Reshaping a nanobody against a bacterial thioesterase domain-containing protein

The nanobody in this study covers a patch of strands and loops on a bacterial thioesterase domain-containing protein. The strands present a mixture of charged and aliphatic side chains, while the loops include alanine, proline and leucine.

Target sequence: MTIPIADNYCFVCGRDNPRGLKIAVTYREAEMAAETELALPREFQGWAGVIHGGILATLLDEMMAHAVWHYAGPGLTLSLEIRFHAPLKPDEPILVRGVLHTQSGSRRLAEGEVIRLADGVRIASGKSRFLLLEKN

Starting nanobody: QVQLVESGGGLVQPGGSLRLSCAASGFTFSKEVLNWYRQVPGQGLEWVTSILTSSATFYADSVKGRFTVSRDNPKSTVSLQMNSLKPEDTGVYYCMALVVRRSVTPHWGQGTQVTVSS

Computed backbone of the complex, before any changes:
């Protein structure tokens, strides 16, 4: 399989996407984690006063993918499972993180969380499976 | 291990100012989010403000425009400048560090009393 090329147009982290979220990713090497901090304004709500769950799922997918790419290498998502635990209001700051499991081989498991930073409440969680692409 | 020690509380007249400080140790201060909370008499614990690792700040509606949170990463301190104080601001103010590693762990200080009374 051909490794995809990053062109800075990713909806989540792409700096050149005029409709993108333009998040910045930081890494915690000891935990094999990729994470970002942000607050989502009302433009991202679903029901009035509640952030759309699909936006949270997009953020979780992105952070888990960054953990895989950074710590293990480029790969393709095979599956994504998201669970919602609590509603999130607009303008409440959150941490979104993805963590790579240390399992070996060509498959990798990642887990993700959306944490409300004011009180540590878990808003959403994710699990994903990746297939690493072989180097030539 | 993790320690948070608040200071700067006291008695002040309505309209006055106070500056609270929180000294932190036992974790990598620059990589964690800091919060201020308060316990107002007759009410539950109330979130006041957050300051992120980027130094971006967020405030409860009741304190916007009057309170300013800041952090000094080299000194491992977070500060809360409280201006235009009202009797409703009376309470015990707590510093809280939200440490995110394998789990999410809030660490609380012991609190400092702020009393706004004429």
């Amino acid at each position: 399989m051909t490794i995809p090329i990053a062109d800075n147009y990713c909806f989540v982290c792409g700096r050149d996407n005029p409709r993108g979220l333009k998040i910045a990713v930081t890494y915690r090497e000891a935990e094999m984690a990729a994470e970002t901090e942000l607050a989502l304004p009302r433009e991202f709500q679903g029901w009035a006063g509640v952030i759309h769950g699909g936006i949270l799922a997009t953020l979780l997918d992105e952070m888990m993918a960054h953990a895989v790419w950074h710590y293990a290498g480029p790969g393709l998502t095979l599956s994504l499972e998201i669970r919602f635990h609590a509603p999130l209001k607009p303008d409440e700051p959150i941490l979104v993180r993805g963590v790579l499991h240390t399992q070996s081989g060509s498959r990798r498991l990642a887990e993700g969380e959306v944490i409300r930073l004011a009180d540590g409440v878990r808003i959403a969680s994710g699990k994903s499976r990746f297939l690493l692409l072989e180097k030539n | 291990q993790v320690q948070l020690v608040e200071s700067g509380g006291g008695l002040v007249q309505p309209g006055g100012s106070l500056r609270l400080s929180c000294a932190a140790s036992g974790f990598t201060f620059s990589k964690e989010v800091l919060n201020w909370y308060r316990q107002v008499p007759g009410q539950g614990l109330e979130w006041v403000t957050s300051i992120l690792t980027s130094s971006a700040t967020f405030y409860a509606d009741s304190v916007k425009g009057r309170f300013t949170v800041s952090r000094d990463n080299p000194k491992s301190t977070v500060s809360l400048q409280m201006n235009s104080l009202k009797p409703e601001d009376t309470g015990v103010y707590y510093c809280m560090a939200l440490v995110v590693r394998r789990s999410v762990t809030p660490h609380w200080g012991q609190g400092t009393q702020v009393t706004v009374s004429s």

All structures here are computed, and every effect on binding is a judgement drawn from a structure prediction model's rating of the interface, not a measurement. Residues are numbered sequentially along each chain, without an antibody numbering scheme. Each round makes one replacement in the parent sequence, the best nanobody so far.

The first round makes Phe58→Tyr in CDR2, and predicted binding is essentially unchanged. Either ring rests against target Ala39 and Pro93, and the added hydroxyl finds no hydrogen-bond partner on the target. The parent sequence keeps phenylalanine.

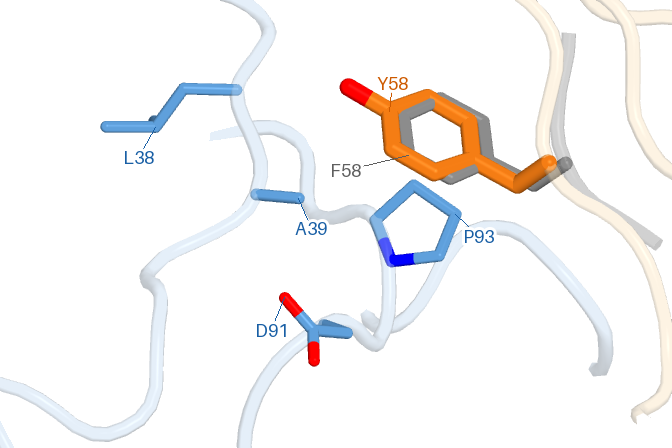
Phe58→Tyr beside target Ala39 and Pro93, with the old side chain gray, the new one orange and target residues blue. Only one of the repeated predictions is pictured each time, with dashes for its possible hydrogen bonds; a bond that most other predictions lack is treated as absent in the text.

Met96→Ile, at the base of CDR3, is expected to hurt greatly. Methionine only grazes target Ala118 and Asp119, yet with isoleucine the nanobody cannot be placed reliably. Such light contacts do not explain the loss, though a β-branched residue may disturb the footing of the loop. Methionine stays.

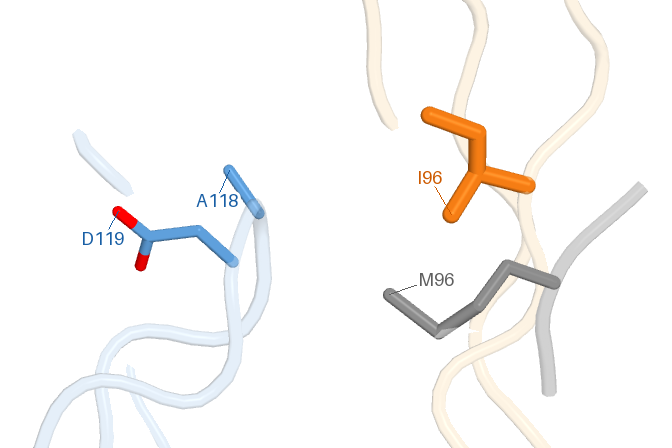
Met96→Ile beside target Ala118 and Asp119.

Ser54→Asn in CDR2 gives a much poorer predicted binder. Both residues make only glancing contact with target Glu37, but the fit shifts elsewhere. Binder Val100 gains packing against target Arg28, while binder Asn35 and Val104 lose theirs against target Ala118 and Gly120, respectively. The larger amide may alter how the nanobody sits, and serine is retained.

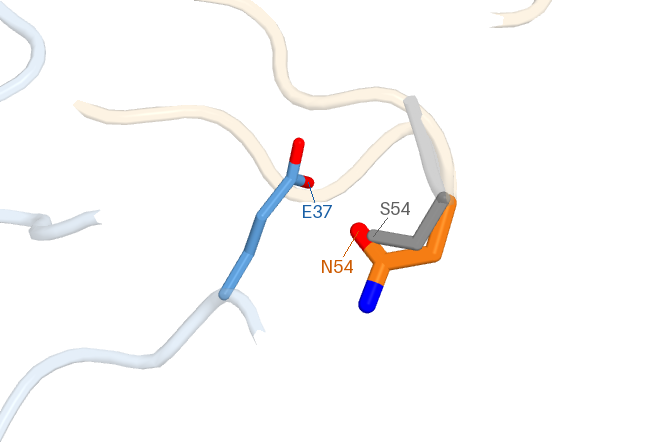
Ser54→Asn near target Glu37.

With Val33→Arg in CDR1, predicted binding is improved. Valine packs against target Leu117. Arginine preserves that contact, adds target Leu95 and forms salt bridges to target Glu35 and Glu37. Pairing with these acidic strand residues apparently outweighs the like charge of nearby target Arg28. Arg33 enters the parent sequence.

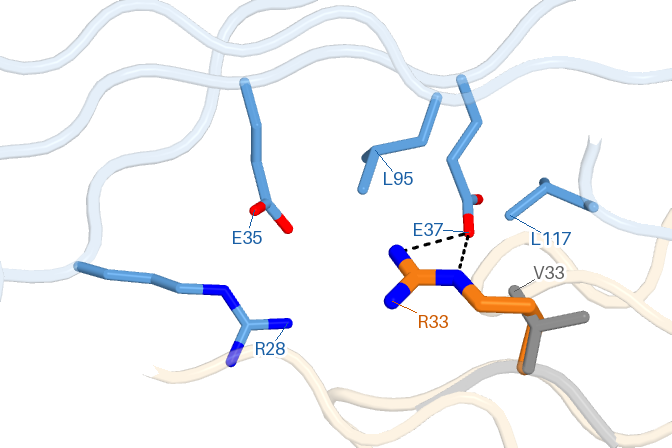
Val33→Arg among target Arg28, Glu35, Glu37, Leu95 and Leu117.

The next round tries Ser54→Asp, and predicted binding is sharply reduced. Serine lies at the edge of target Glu37, so a carboxylate here could be repelled, although the variant yields no dependable model of the complex. Since neutral asparagine also fares badly, size or shape may matter as much as charge. Serine remains.

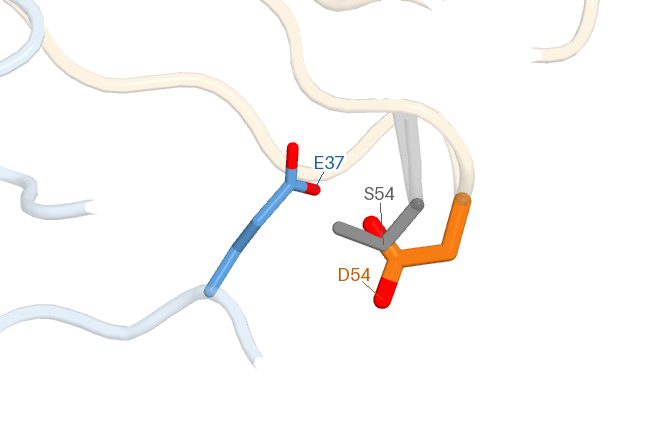
Ser54→Asp near target Glu37.

Arg102→Pro in CDR3 is expected to hurt severely. Neither residue does more than brush target Arg97. However, the neighbouring binder Arg101 loses its backbone hydrogen bond to that residue and lies against it instead, bringing positive charges together. Proline's constrained backbone probably redirects the loop, and the replacement is dropped.

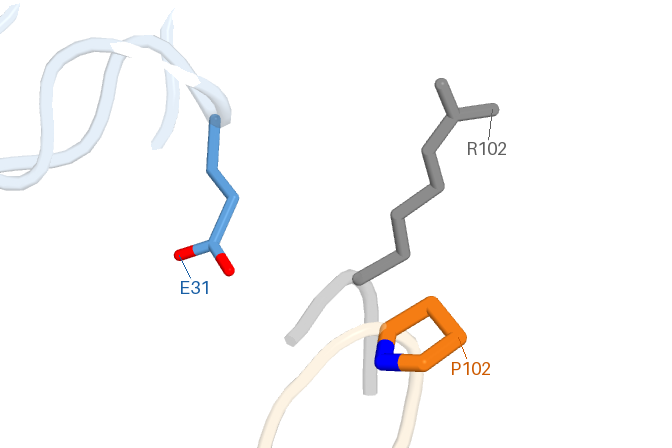
Arg102→Pro, shown with target Glu31.

Arg101→Gly, one position earlier, makes a better predicted binder. The backbone hydrogen bond to target Arg97 survives, and binder Ser54 gains a backbone hydrogen bond to target Glu37. Glycine may let the loop settle more easily, or it may help by removing a positive charge near the target's arginines. Gly101 is carried forward.

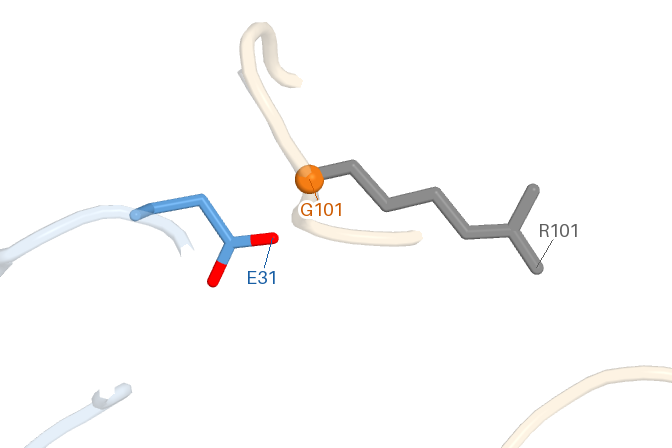
Arg101→Gly, shown with target Glu31.

Ser50→Leu in CDR2 is expected to help. Serine scarcely reaches target Ala118, whereas leucine packs against target Pro93 and Leu117, plausibly filling a nonpolar space between the loops. Binder Leu52 gives up its contact with that proline, but binder Asn35 now packs against target Ala118, and binder Ser54 adds hydrogen bonding to target Glu37. Leu50 joins the parent sequence.

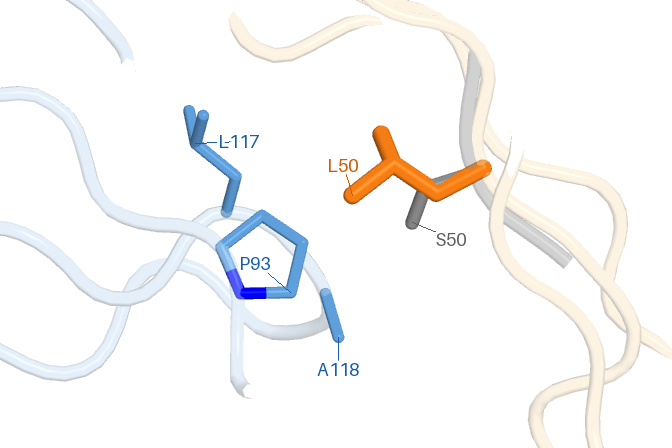
Ser50→Leu beside target Pro93, Leu117 and Ala118.

After Asn35→Ile in CDR1, predicted binding is greatly reduced. Asparagine hydrogen-bonds to the backbone of target Leu117 and fits against target Ala118. Isoleucine has no polar group to offer and only skims both residues. Even a loop with nonpolar side chains exposes polar backbone atoms, which may explain why the amide is preferred. Asparagine is kept.

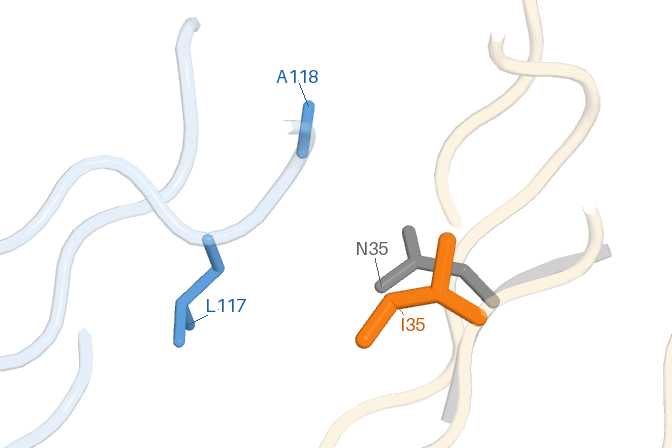
Asn35→Ile beside target Leu117 and Ala118.

Phe58→Trp leaves predicted binding about where it was. The larger ring covers the same target residues, Ala39 and Pro93, while binder Ser54 loses some hydrogen bonding to target Glu37. Extra aromatic area seems to bring no net benefit, so the parent sequence stands.

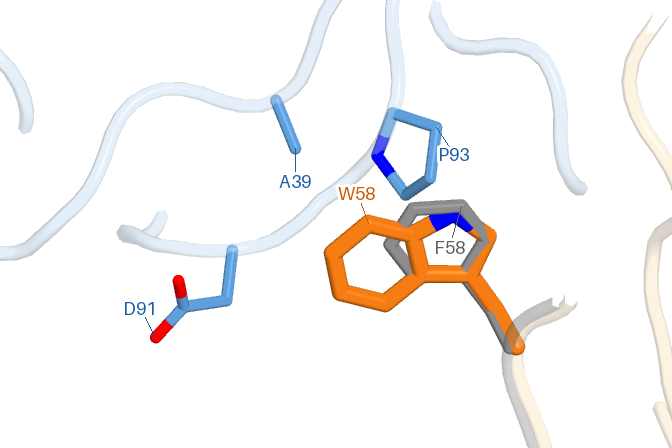
Phe58→Trp beside target Ala39, Asp91 and Pro93.

Asn35→Tyr produces a far poorer predicted binder. Tyrosine still hydrogen-bonds to the backbone of target Leu117, but its packing moves from target Ala118 to that leucine. Binder Leu98 meanwhile loses its hold on target Leu117 and Gly120. Taken with the isoleucine result, this suggests that the site needs a side chain both polar and compact. Asparagine again stays.

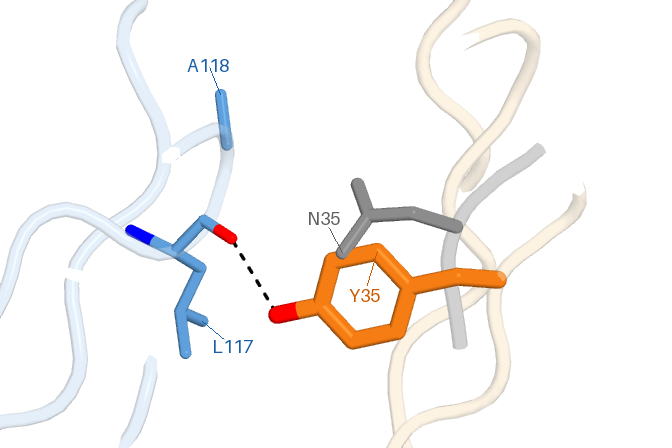
Asn35→Tyr beside target Leu117 and Ala118.

Arg33→Leu is expected to hurt substantially. Leucine retains contact with target Leu117 but cannot form the salt bridges to target Glu35 and Glu37, and binder Ser54 stops hydrogen-bonding to the latter. Valine and leucine both fall short of arginine, which points to charge and reach as its advantage. The parent sequence keeps Arg33.

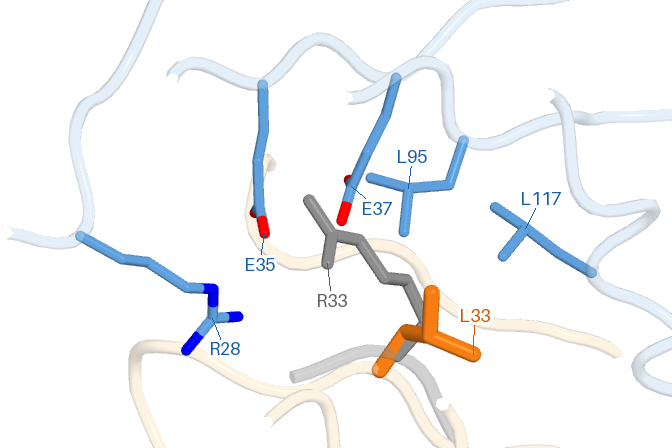
Arg33→Leu among target Arg28, Glu35, Glu37, Leu95 and Leu117.

Val100→Thr in CDR3 has no appreciable effect on predicted binding. Both residues make a backbone hydrogen bond to target Arg28 and lie against it, and threonine also contacts target Arg97. Their similar branched shapes probably make them interchangeable here. Valine is retained.

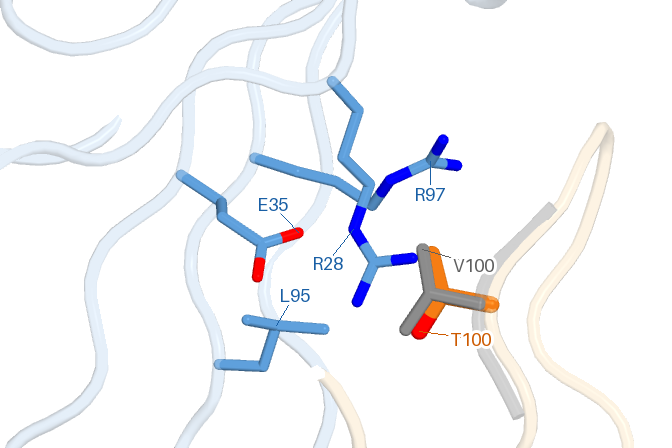
Val100→Thr among target Arg28, Glu35, Leu95 and Arg97.

With Thr53→Tyr in CDR2, predicted binding is reduced. Threonine engages target Glu37 through packing and through backbone and side-chain hydrogen bonds. Tyrosine trades the side-chain bond for one to target Glu35, and binder Ser54 loses its bonds to target Glu37. The new bond apparently cannot repay the disrupted network, so threonine remains.

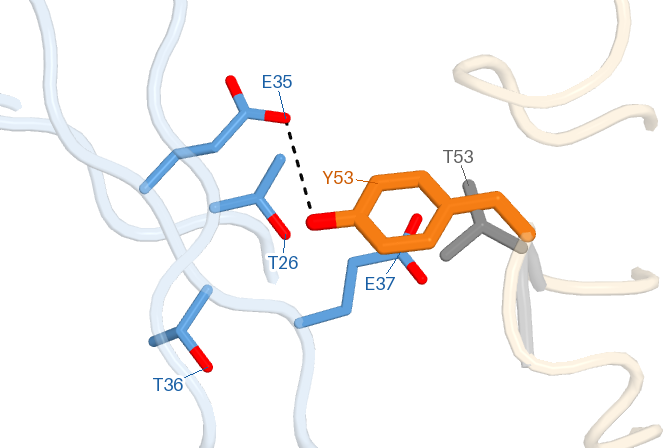
Thr53→Tyr near target Thr26, Glu35, Thr36 and Glu37.

Glu32→Tyr in CDR1 yields a poorer predicted binder. Glutamate forms a salt bridge with target Arg28, whereas tyrosine finds no lasting partner. That arginine also loses its contacts with binder Val100 and ends up against the like-charged binder Lys31. The acid probably helps to position it, and Glu32 is kept.

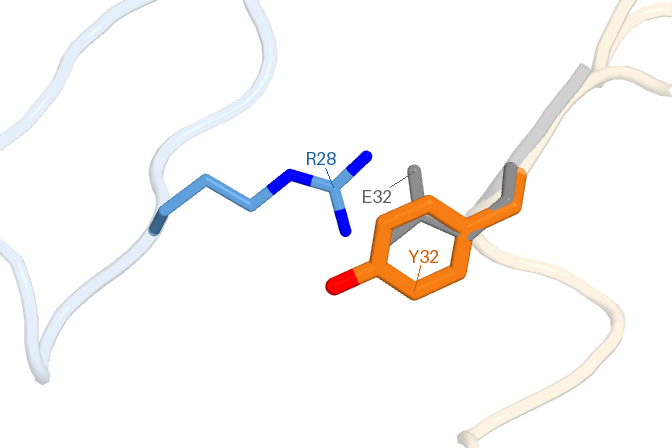
Glu32→Tyr beside target Arg28.

Thr105→Ile in CDR3 is expected neither to help nor to hurt. Neither side chain makes persistent contact with the target, so the added hydrophobic surface presumably goes unused. The parent sequence is unchanged.

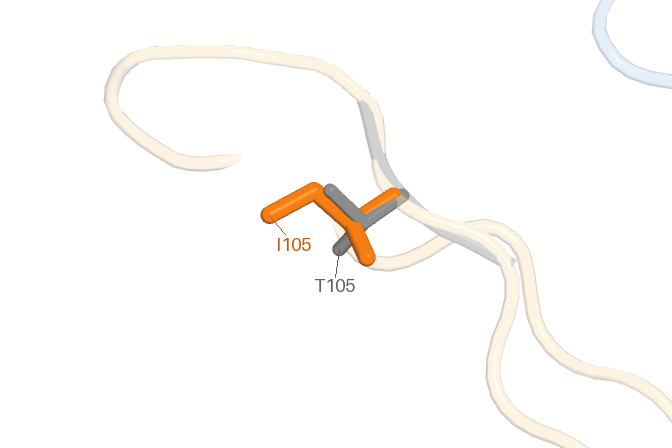
Thr105→Ile, with no target residue close enough to be drawn.

The best design combines Val33→Arg, Ser50→Leu and Arg101→Gly. It is a far better predicted binder than the starting nanobody, and its interface is modelled with confidence.

Final nanobody: QVQLVESGGGLVQPGGSLRLSCAASGFTFSKERLNWYRQVPGQGLEWVTLILTSSATFYADSVKGRFTVSRDNPKSTVSLQMNSLKPEDTGVYYCMALVVGRSVTPHWGQGTQVTVSS

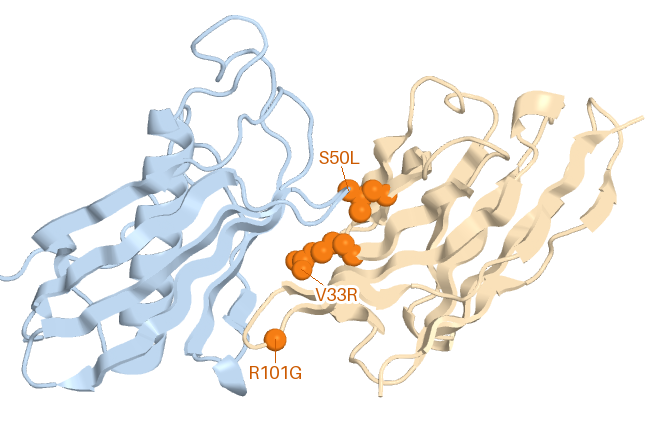
The final complex, with the target pale blue, the nanobody pale orange and the side chains that differ from the start as orange spheres.

On the target's strands, the predictions favor complementary charges and small hydrogen-bonding groups. A long, basic side chain at binder position 33 reaches target Glu35 and Glu37, and an acid at binder position 32 pairs with target Arg28. The hydroxyl-bearing binder residues Thr53 and Ser54 complete the network around target Glu37. CDR3 meets target Arg28 and Arg97 largely through backbone hydrogen bonds, with glycine preferred to arginine at binder position 101.

On the target's loops, the predictions favor nonpolar packing alongside a compact polar anchor. Binder Leu50 covers target Pro93 and Leu117, binder Leu98 lies against target Leu117 and Gly120, and binder Asn35 bonds to the loop backbone. Within the nanobody, phenylalanine, tyrosine and tryptophan serve about equally at position 58, and threonine at 100 and isoleucine at 105 are tolerated. The replacements expected to hurt are those that remove the charge at 32 or 33, put a nonpolar or bulky residue at 35, enlarge 53 or 54, or introduce isoleucine at 96 or proline at 102.